# Substitutions in a nanobody modelled against a Bacillota phosphoesterase

The target was a phosphoesterase from Bacillota: MKIAVLGDSHGQTENIDWAMESIAAEDIDYIIHTGDNFDDMKYIAENSDVKTIGVRGNYDTHPEGKDELLETFGEKKFFVTHGHRYGVKYGLEKIFYRGKELEADVVIFGHSHVPHYSIEEGMILLNPGSISIPRGNSSKCYAIITIDEDISVAFVEL

The starting nanobody, numbered sequentially rather than by an antibody scheme, was: QVQLQESGGGLVQAGGSLRLSCAASGSIPSNSVLTWYRQAPGKQREWVATMFETISPVYASSVEGRFTLSRDNAKNTVYLQMNSLKPEDTAVYYCNLPWRRDAYWGQGTQVTVSS

Structure prediction before any mutation:
Amino acid sequence: MKIAVLGDSHGQTENIDWAMESIAAEDIDYIIHTGDNFDDMKYIAENSDVKTIGVRGNYDTHPEGKDELLETFGEKKFFVTHGHRYGVKYGLEKIFYRGKELEADVVIFGHSHVPHYSIEEGMILLNPGSISIPRGNSSKCYAIITIDEDISVAFVEL
Amino acid sequence: QVQLQESGGGLVQAGGSLRLSCAASGSIPSNSVLTWYRQAPGKQREWVATMFETISPVYASSVEGRFTLSRDNAKNTVYLQMNSLKPEDTAVYYCNLPWRRDAYWGQGTQVTVSS
């Protein structure tokens, strides 16, 4: 099972289209959008046959969409949130504890526009970066999660 | 099994340079991510820099412009070039490689920057 994870697209449909061309070559089963903006997730879902889910970010002004998702893929629990409510620009302690509280196997967030991958007490913490407005001299990128007996993460440059 | 070994630490005067190495033994998975952390006495571990296989490296704001990551794939080694060192950079430096549901850590290398 392969899951593409992207976010912080900020309405840049040209960048979303480029990401979707890259994703189309990767044999993806699901797409997760980390927010900013929820409308970008809807754009992807309307223009792709791949099942797509996403969350609201801090720049979403209308009430549609959820702020947090807890989903199961391949018997693994995925906690998905944009991360702004957990201060992820300043540290990952709060989102780590929330993930532990939810017994998540994978915590997926965005907001910082900087890619991140770490494992803390058996729980994956993942930020796919931004496909549109990367920060910290990072690349425009997204992540692919592969689920077999184990979980692996790869980043793809656009 | 992957084992990580840091080296290249030492005592250096402020303004000086050091080059840390993180050598990996064993097979490293493709698309691996290698991260440098540091820990000063009495403080929490701090993220320093991340080397990706397929995208540009990223750096903490406190070290950006002074620290540079590079890699020698033939030696399975990632280097952290540290220039313009400050006393605030004094710490034990660790490299880390996430793998599956776990992570490999080295034992660390001490960097001490005198004023």

Every structure and every effect on binding described here was computed, and none was measured.

1. The first mutant carried S56R in CDR2, where the serine had hydrogen-bonded to target S139 through both its side chain and its backbone. The substitution brought a large predicted gain and became the current lead. R56 kept the backbone bond and reached the backbone of target S138, although the binder's V33 and E64 each gave up a contact. The long arginine side chain probably suited the exposed backbone of this target loop.

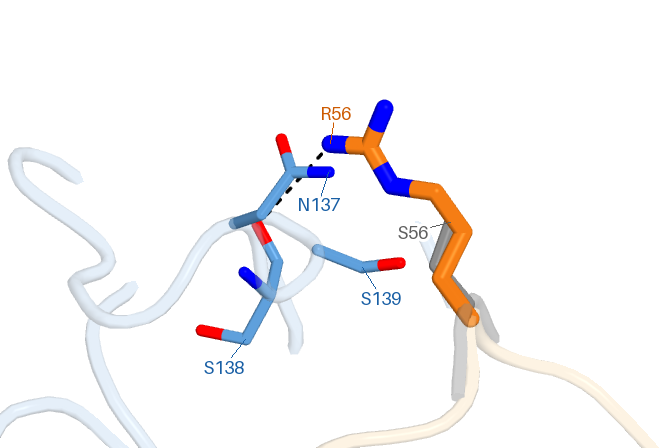
S56R beside target N137, S138 and S139, with the old side chain gray, the new one orange and target residues blue. These views use one predicted model apiece and draw its polar contacts as dashes; the text follows the consensus of the predictions, so the two can differ.

2. R56P and V58T were combined in CDR2. R56 had bonded to target S138 and S139, while V58 had rested against target V114 and P115. This mutant fell far short of the current lead in silico, with no reliable placement on the target. Proline cannot donate hydrogen bonds, and threonine put a hydroxyl beside nonpolar residues, so either could have been responsible.

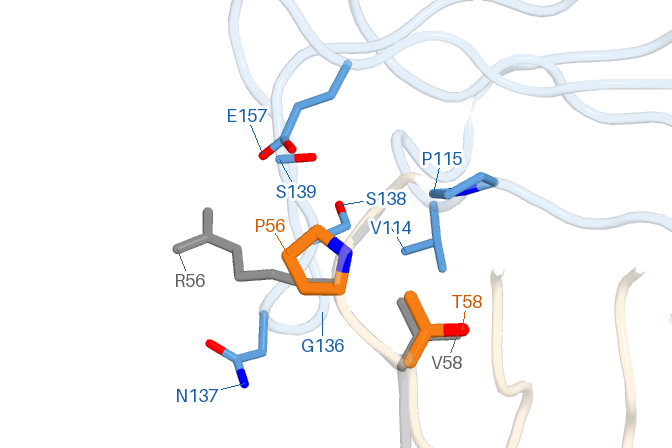
R56P and V58T with target V114, P115 and G136 to S139.

3. In CDR3, R101Q was paired with D102P. R101 had formed a salt bridge with target D150 while lying near the like-charged target K76, and D102 had only grazed target I119. A large predicted loss followed, and the binding geometry became uncertain. Removing the salt bridge or constraining the loop with proline may have unsettled CDR3.

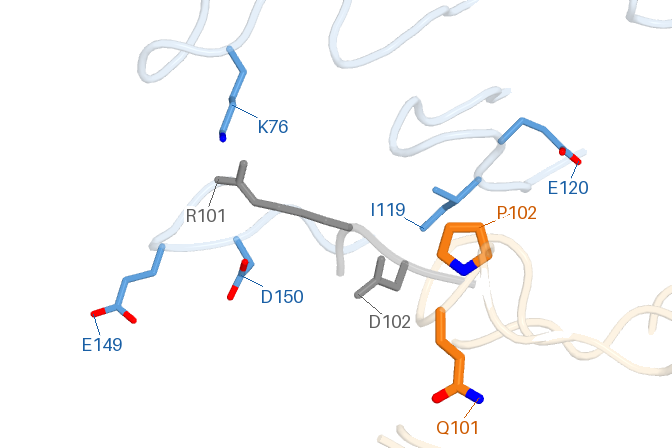
R101Q and D102P, overlaid on the earlier pose, near target K76, I119 and D150.

4. I55V in CDR2 was tried with P98H and A103R in CDR3. I55 had nestled among target P115, S139, C141, F155 and E157, P98 had lain against target Y117 and I119, and A103 had brushed I119. The mutant underperformed badly in silico and docked differently. V55 had no consistent partner, H98 met target E93, F96 and Y97, and R103 paired with target E121. These new contacts apparently did not make up for the original fit.

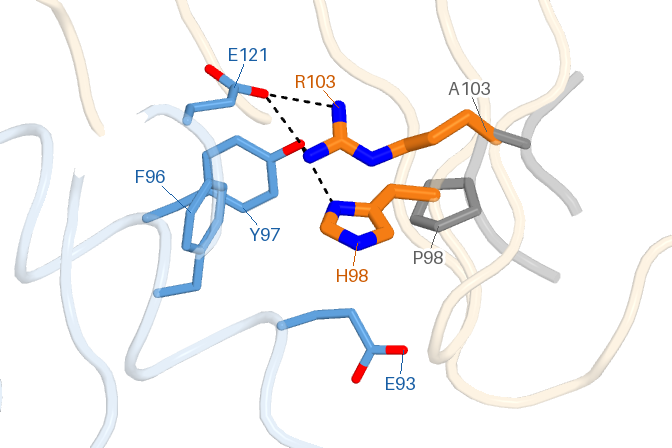
P98H and A103R near target E93, F96, Y97 and E121, with the old binder overlaid on the new pose.

5. This mutant combined T54N in CDR2 with R101H and D102H in CDR3. T54 had hydrogen-bonded to the backbone of target F155, R101 had sat between target D150 and K76, and D102 had skimmed target I119. It outperformed the current lead in silico and replaced it. H101 hydrogen-bonded to D150 and H102 stayed peripheral, while N54 lost the F155 bond and the binder's R45 lost a salt bridge to target E120. Mostly neutral histidine may have eased repulsion from K76, though no substitution was isolated.

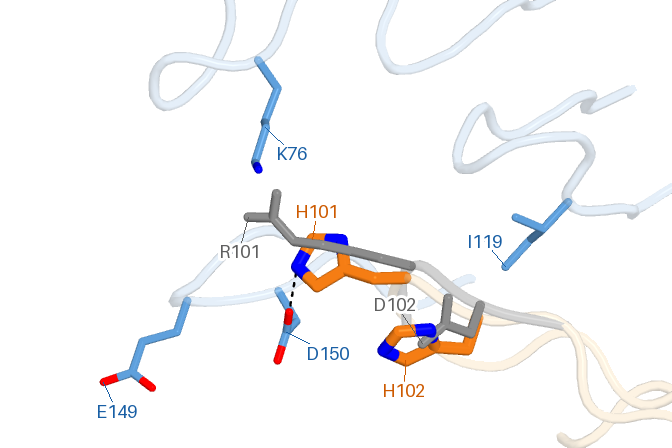
R101H and D102H near target K76, I119, E149 and D150.

6. V33A in CDR1 accompanied R56Y in CDR2. V33 had leaned on target Y117, and the backbone of R56 had bonded to target S139. The result was a steep predicted loss, without a dependable model of the complex. Alanine offered less surface to Y117, and a rigid tyrosine ring may have fitted the polar target loop poorly.

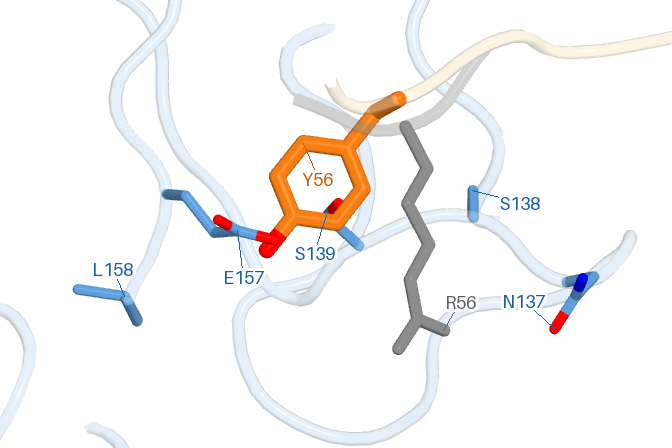
R56Y, overlaid on the earlier pose, near target N137, S138, S139 and E157.

7. N54T restored the CDR2 threonine, alongside R100N in CDR3. N54 had made only slight contact with target F155 and E157, and R100 had formed a salt bridge with target D150. The pair gave a predicted gain and became the current lead. T54 regained its bond to the F155 backbone, while N100 hydrogen-bonded to D150 and to the backbone of target I151. The binder's W99 also reached D150, and its H101 bonded to the backbone of target G122. Better pairing with the target's main chain at either site could explain the gain.

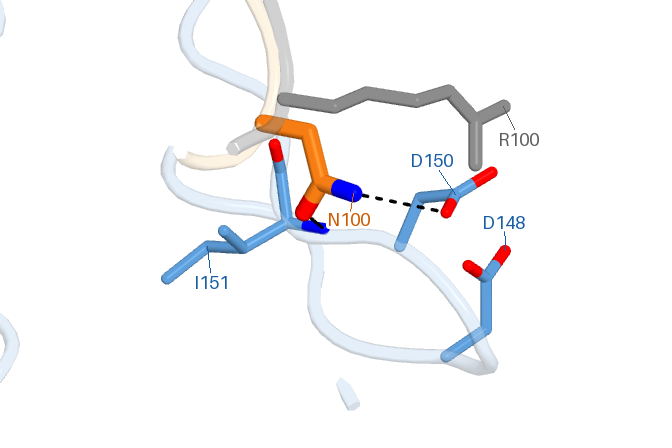
R100N with target D148, D150 and I151.

8. I55H in CDR2 was joined by N100W and H101W in CDR3. I55 had occupied the patch around target P115 and F155, N100 had bonded to target D150 and I151, and H101 to target K76 and G122. In silico the mutant did much worse than the current lead, and its position was unresolved. A polar ring on a largely nonpolar patch, or adjacent tryptophans crowding CDR3, could have accounted for this.

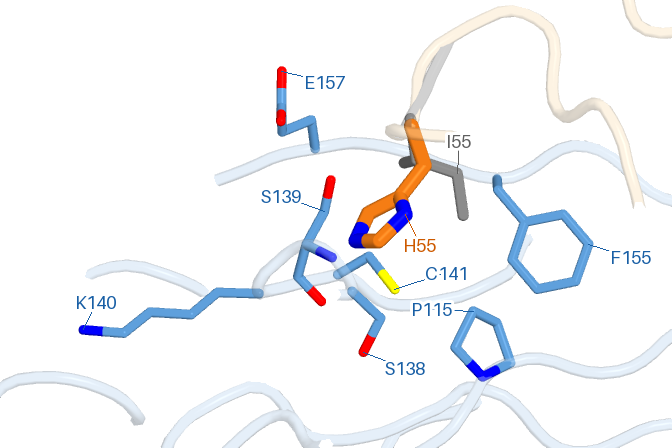
I55H, overlaid on the earlier pose, near target P115, C141, F155 and E157.

9. P98A and N100G trimmed CDR3. P98 had touched target Y117, S118 and I119, and N100 had held target D150 and I151. Predicted binding was essentially unchanged, so the current lead stayed. A98 made little contact, but the G100 backbone hydrogen-bonded to Y117. The binder's H101 left target K76 and G122 for I124 and D150. The loop seemed to have traded one set of contacts for a comparable one.

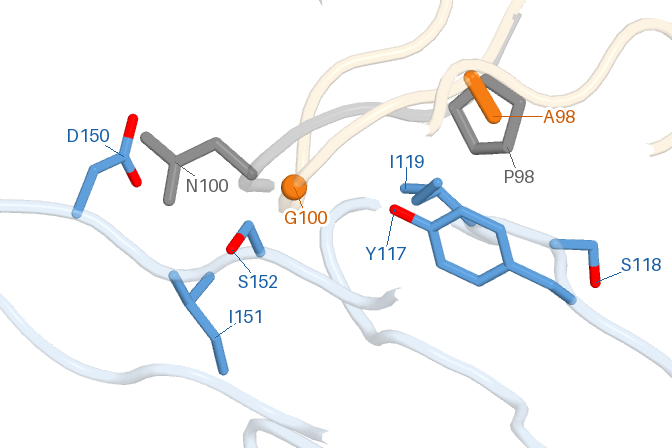
N100G and P98A with target Y117 to I119 and D150 to S152.

10. V33I, R56Y and N100I altered all three CDRs. V33 had touched target Y117, R56 had bonded along target N137 to S139, and N100 to target D150 and I151. A large loss was predicted, and no trustworthy pose emerged. Isoleucine at 100 could not supply the asparagine's side-chain hydrogen bonds. R56Y had also appeared in mutant 6, making it a suspect, though it was never tried alone.

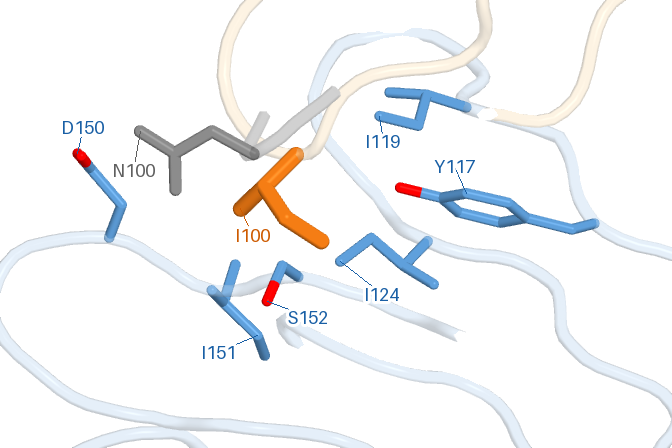
N100I, overlaid on the earlier pose, near target Y117, D150, I151 and S152.

11. V58A in CDR2 was combined with P98A and N100R in CDR3. V58 had contacted target V114, P115 and S138, P98 had lain along target Y117 to I119, and N100 had bonded to target D150 and I151. A predicted gain made this mutant the current lead. A98 rested on Y117, and R100 joined a backbone bond to Y117 with a salt bridge to D150, also touching target I151 and S152. A58 made little contact, but the binder's W47 now met target V114, and its Y59 paired backbone to backbone with target G136 and touched N137. The smaller residues may have let the binder settle closer, though their contributions were not separated from the arginine's.

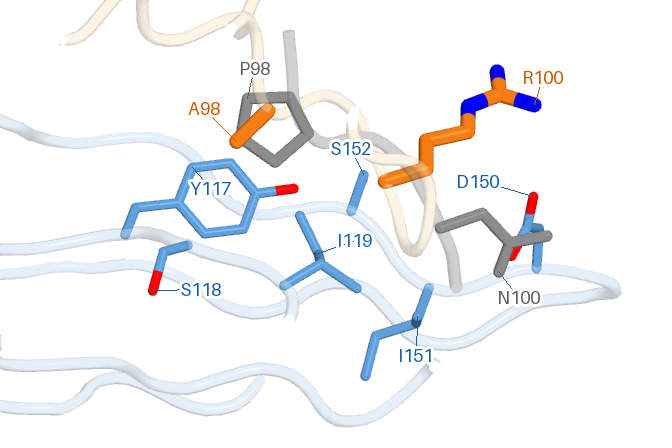
N100R and P98A with target Y117 to I119 and D150 to S152.

12. N31K, I55L and H101L placed a substitution in each CDR. N31 had touched target A154, I55 the patch around target P115 and F155, and H101 had touched target I124 and bonded to D150. The mutant strongly underperformed in silico. K31 and L55 kept the same partners, while L101 lay against target I124 and I151 without the D150 bond. The binder's R56 also lost its bond to the backbone of target N137. These polar losses may have mattered, but such modest contact changes did not fully explain the drop.

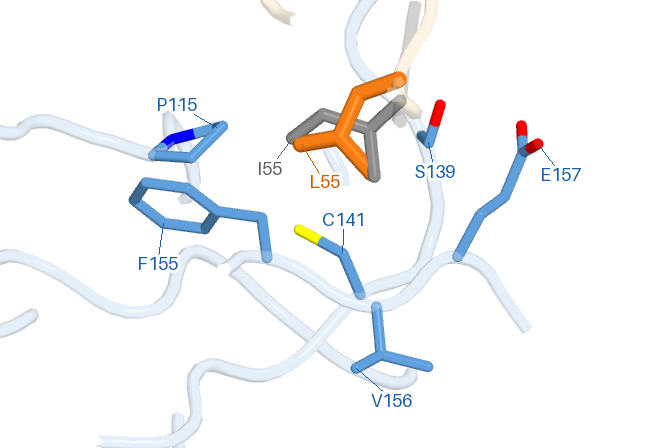
I55L with target P115, S139, C141, F155 and E157.

13. Leucines were introduced through I55L and P57L in CDR2 and A103L in CDR3. I55 had sat against target P115 and F155, whereas P57 had only skirted target G136 to S138, and A103 target I119. The predicted loss was severe, and the binder could not be placed with confidence. P57 may have shaped CDR2 despite its sparse contacts, and leucine's different branching may have suited position 55 less well.

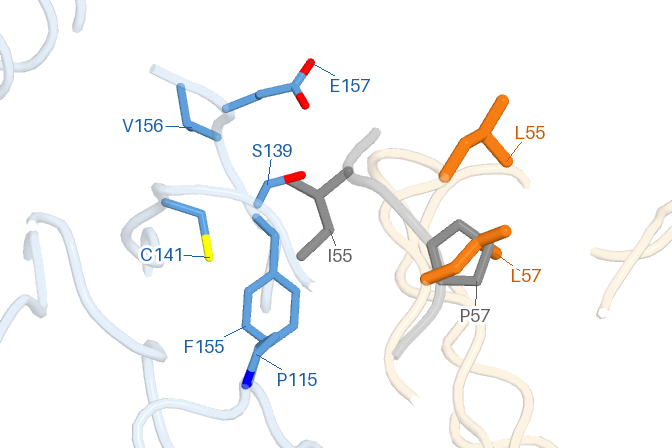
I55L and P57L, overlaid on the earlier pose, with target P115, S139, C141 and F155.

14. R56T in CDR2 came with W99I and R100Y in CDR3. R56 had bonded to target N137 and S139, W99 had lightly touched target Y117 and I119, and R100 had engaged Y117 and target D150 to S152. This mutant trailed the current lead by a wide margin in silico. T56 lost the hydrogen bonds, I99 remained marginal, and Y100 kept the backbone bond to Y117 but could form no salt bridge. Weakening both polar anchors was the likely cause.

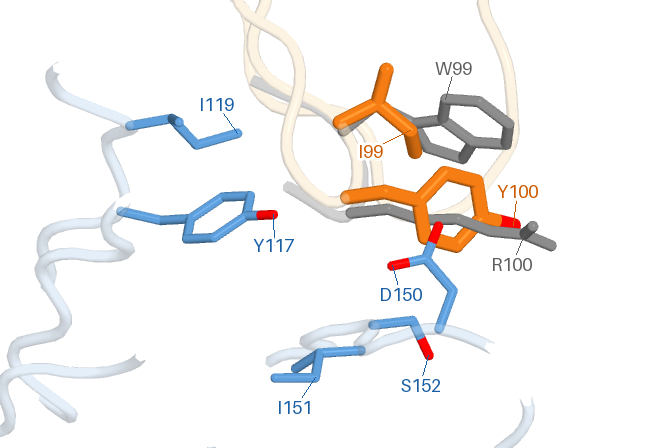
R100Y and W99I with target Y117, I119 and D150 to S152.

15. P57D in CDR2 was tried with A98S and R100I in CDR3. P57 had bordered target G136 to S138, A98 had rested on target Y117, and R100 had paired with target D150. The outcome was a large predicted loss, with no settled binding mode. Isoleucine offered the acidic D150 no partner, and replacing the proline may have loosened CDR2.

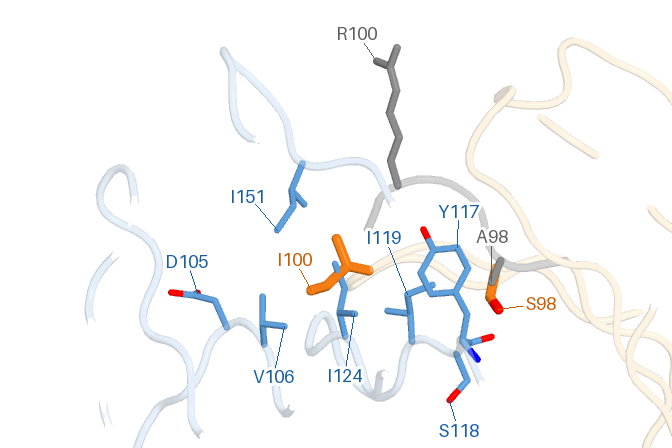
R100I and A98S, overlaid on the earlier pose, near target Y117, I119, I124 and I151.

16. V33W, T54I and H101T again spanned the CDRs. V33 had touched target Y117, T54 had bonded to the backbone of target F155, and H101 had contacted target I124 and D150. The mutant underperformed substantially in silico. W33 reached both Y117 and F155, but I54 lacked the hydroxyl for the backbone bond. T101 kept a bond to D150 while leaving I124, and the binder's R100 lost its salt bridge. The added aromatic contact apparently could not offset these losses.

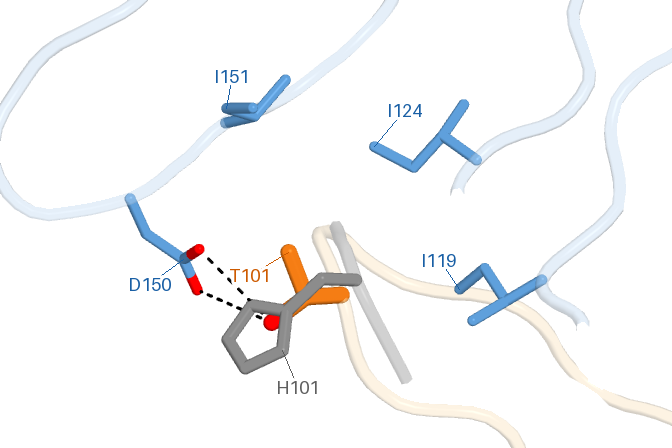
H101T with target I119, I124, D150 and I151.

17. R100W was made alone in CDR3, where the arginine had bonded through its backbone to target Y117, touched target I151 and S152, and formed the D150 salt bridge. It caused a large predicted loss. W100 retained the Y117 bond and the S152 contact but no longer engaged D150 or I151. Since glycine had been tolerated here in mutant 9, the ring's bulk probably mattered as well as the missing charge.

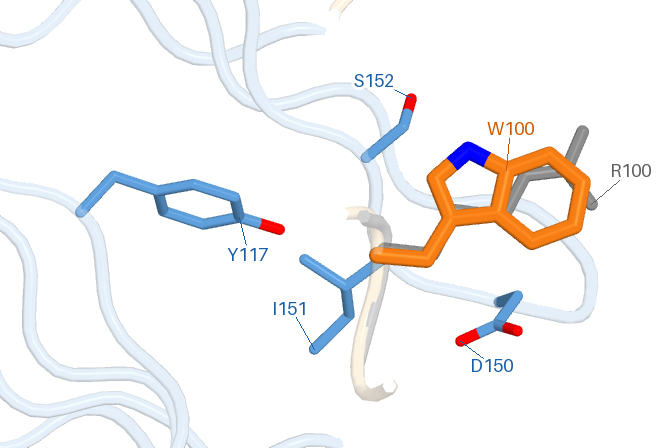
R100W with target Y117, D150, I151 and S152.

The best design overall was mutant 11, which far outperformed the starting nanobody in silico and had a confidently modelled interface. It carried S56R, V58A, P98A, R101H and D102H, with T54 and R100 back at their starting identities.

Its sequence was: QVQLQESGGGLVQAGGSLRLSCAASGSIPSNSVLTWYRQAPGKQREWVATMFETIRPAYASSVEGRFTLSRDNAKNTVYLQMNSLKPEDTAVYYCNLAWRHHAYWGQGTQVTVSS

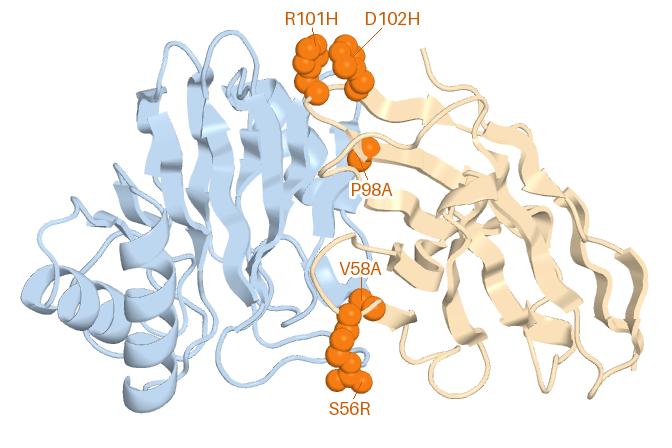
The final complex, with the target pale blue, the binder pale orange and side chains that differ from the start as orange spheres.

Against this target, the predictions favored a nonpolar center flanked by polar anchors. At the center, the binder's F52 and I55 covered target P115 and F155, its compact V33 and A98 met target Y117, and the T54 hydroxyl bonded to the F155 backbone. On one flank, the target's G136 to S139 loop favored a long hydrogen-bond donor at binder position 56, and arginine there was the only gain traced to a single substitution. A small residue at 58 accompanied added contacts from the binder's W47 and Y59. On the other flank, target D150 favored polar partners: arginine or asparagine at binder position 100 and histidine at 101.

The predictions argued most directly against tryptophan at 100, and every mutant with tyrosine or isoleucine there also fared poorly. They likewise disfavored mutants that replaced V33, I55, R56 or P57, or put proline at 102, although those substitutions always came in combinations and their individual costs remained uncertain.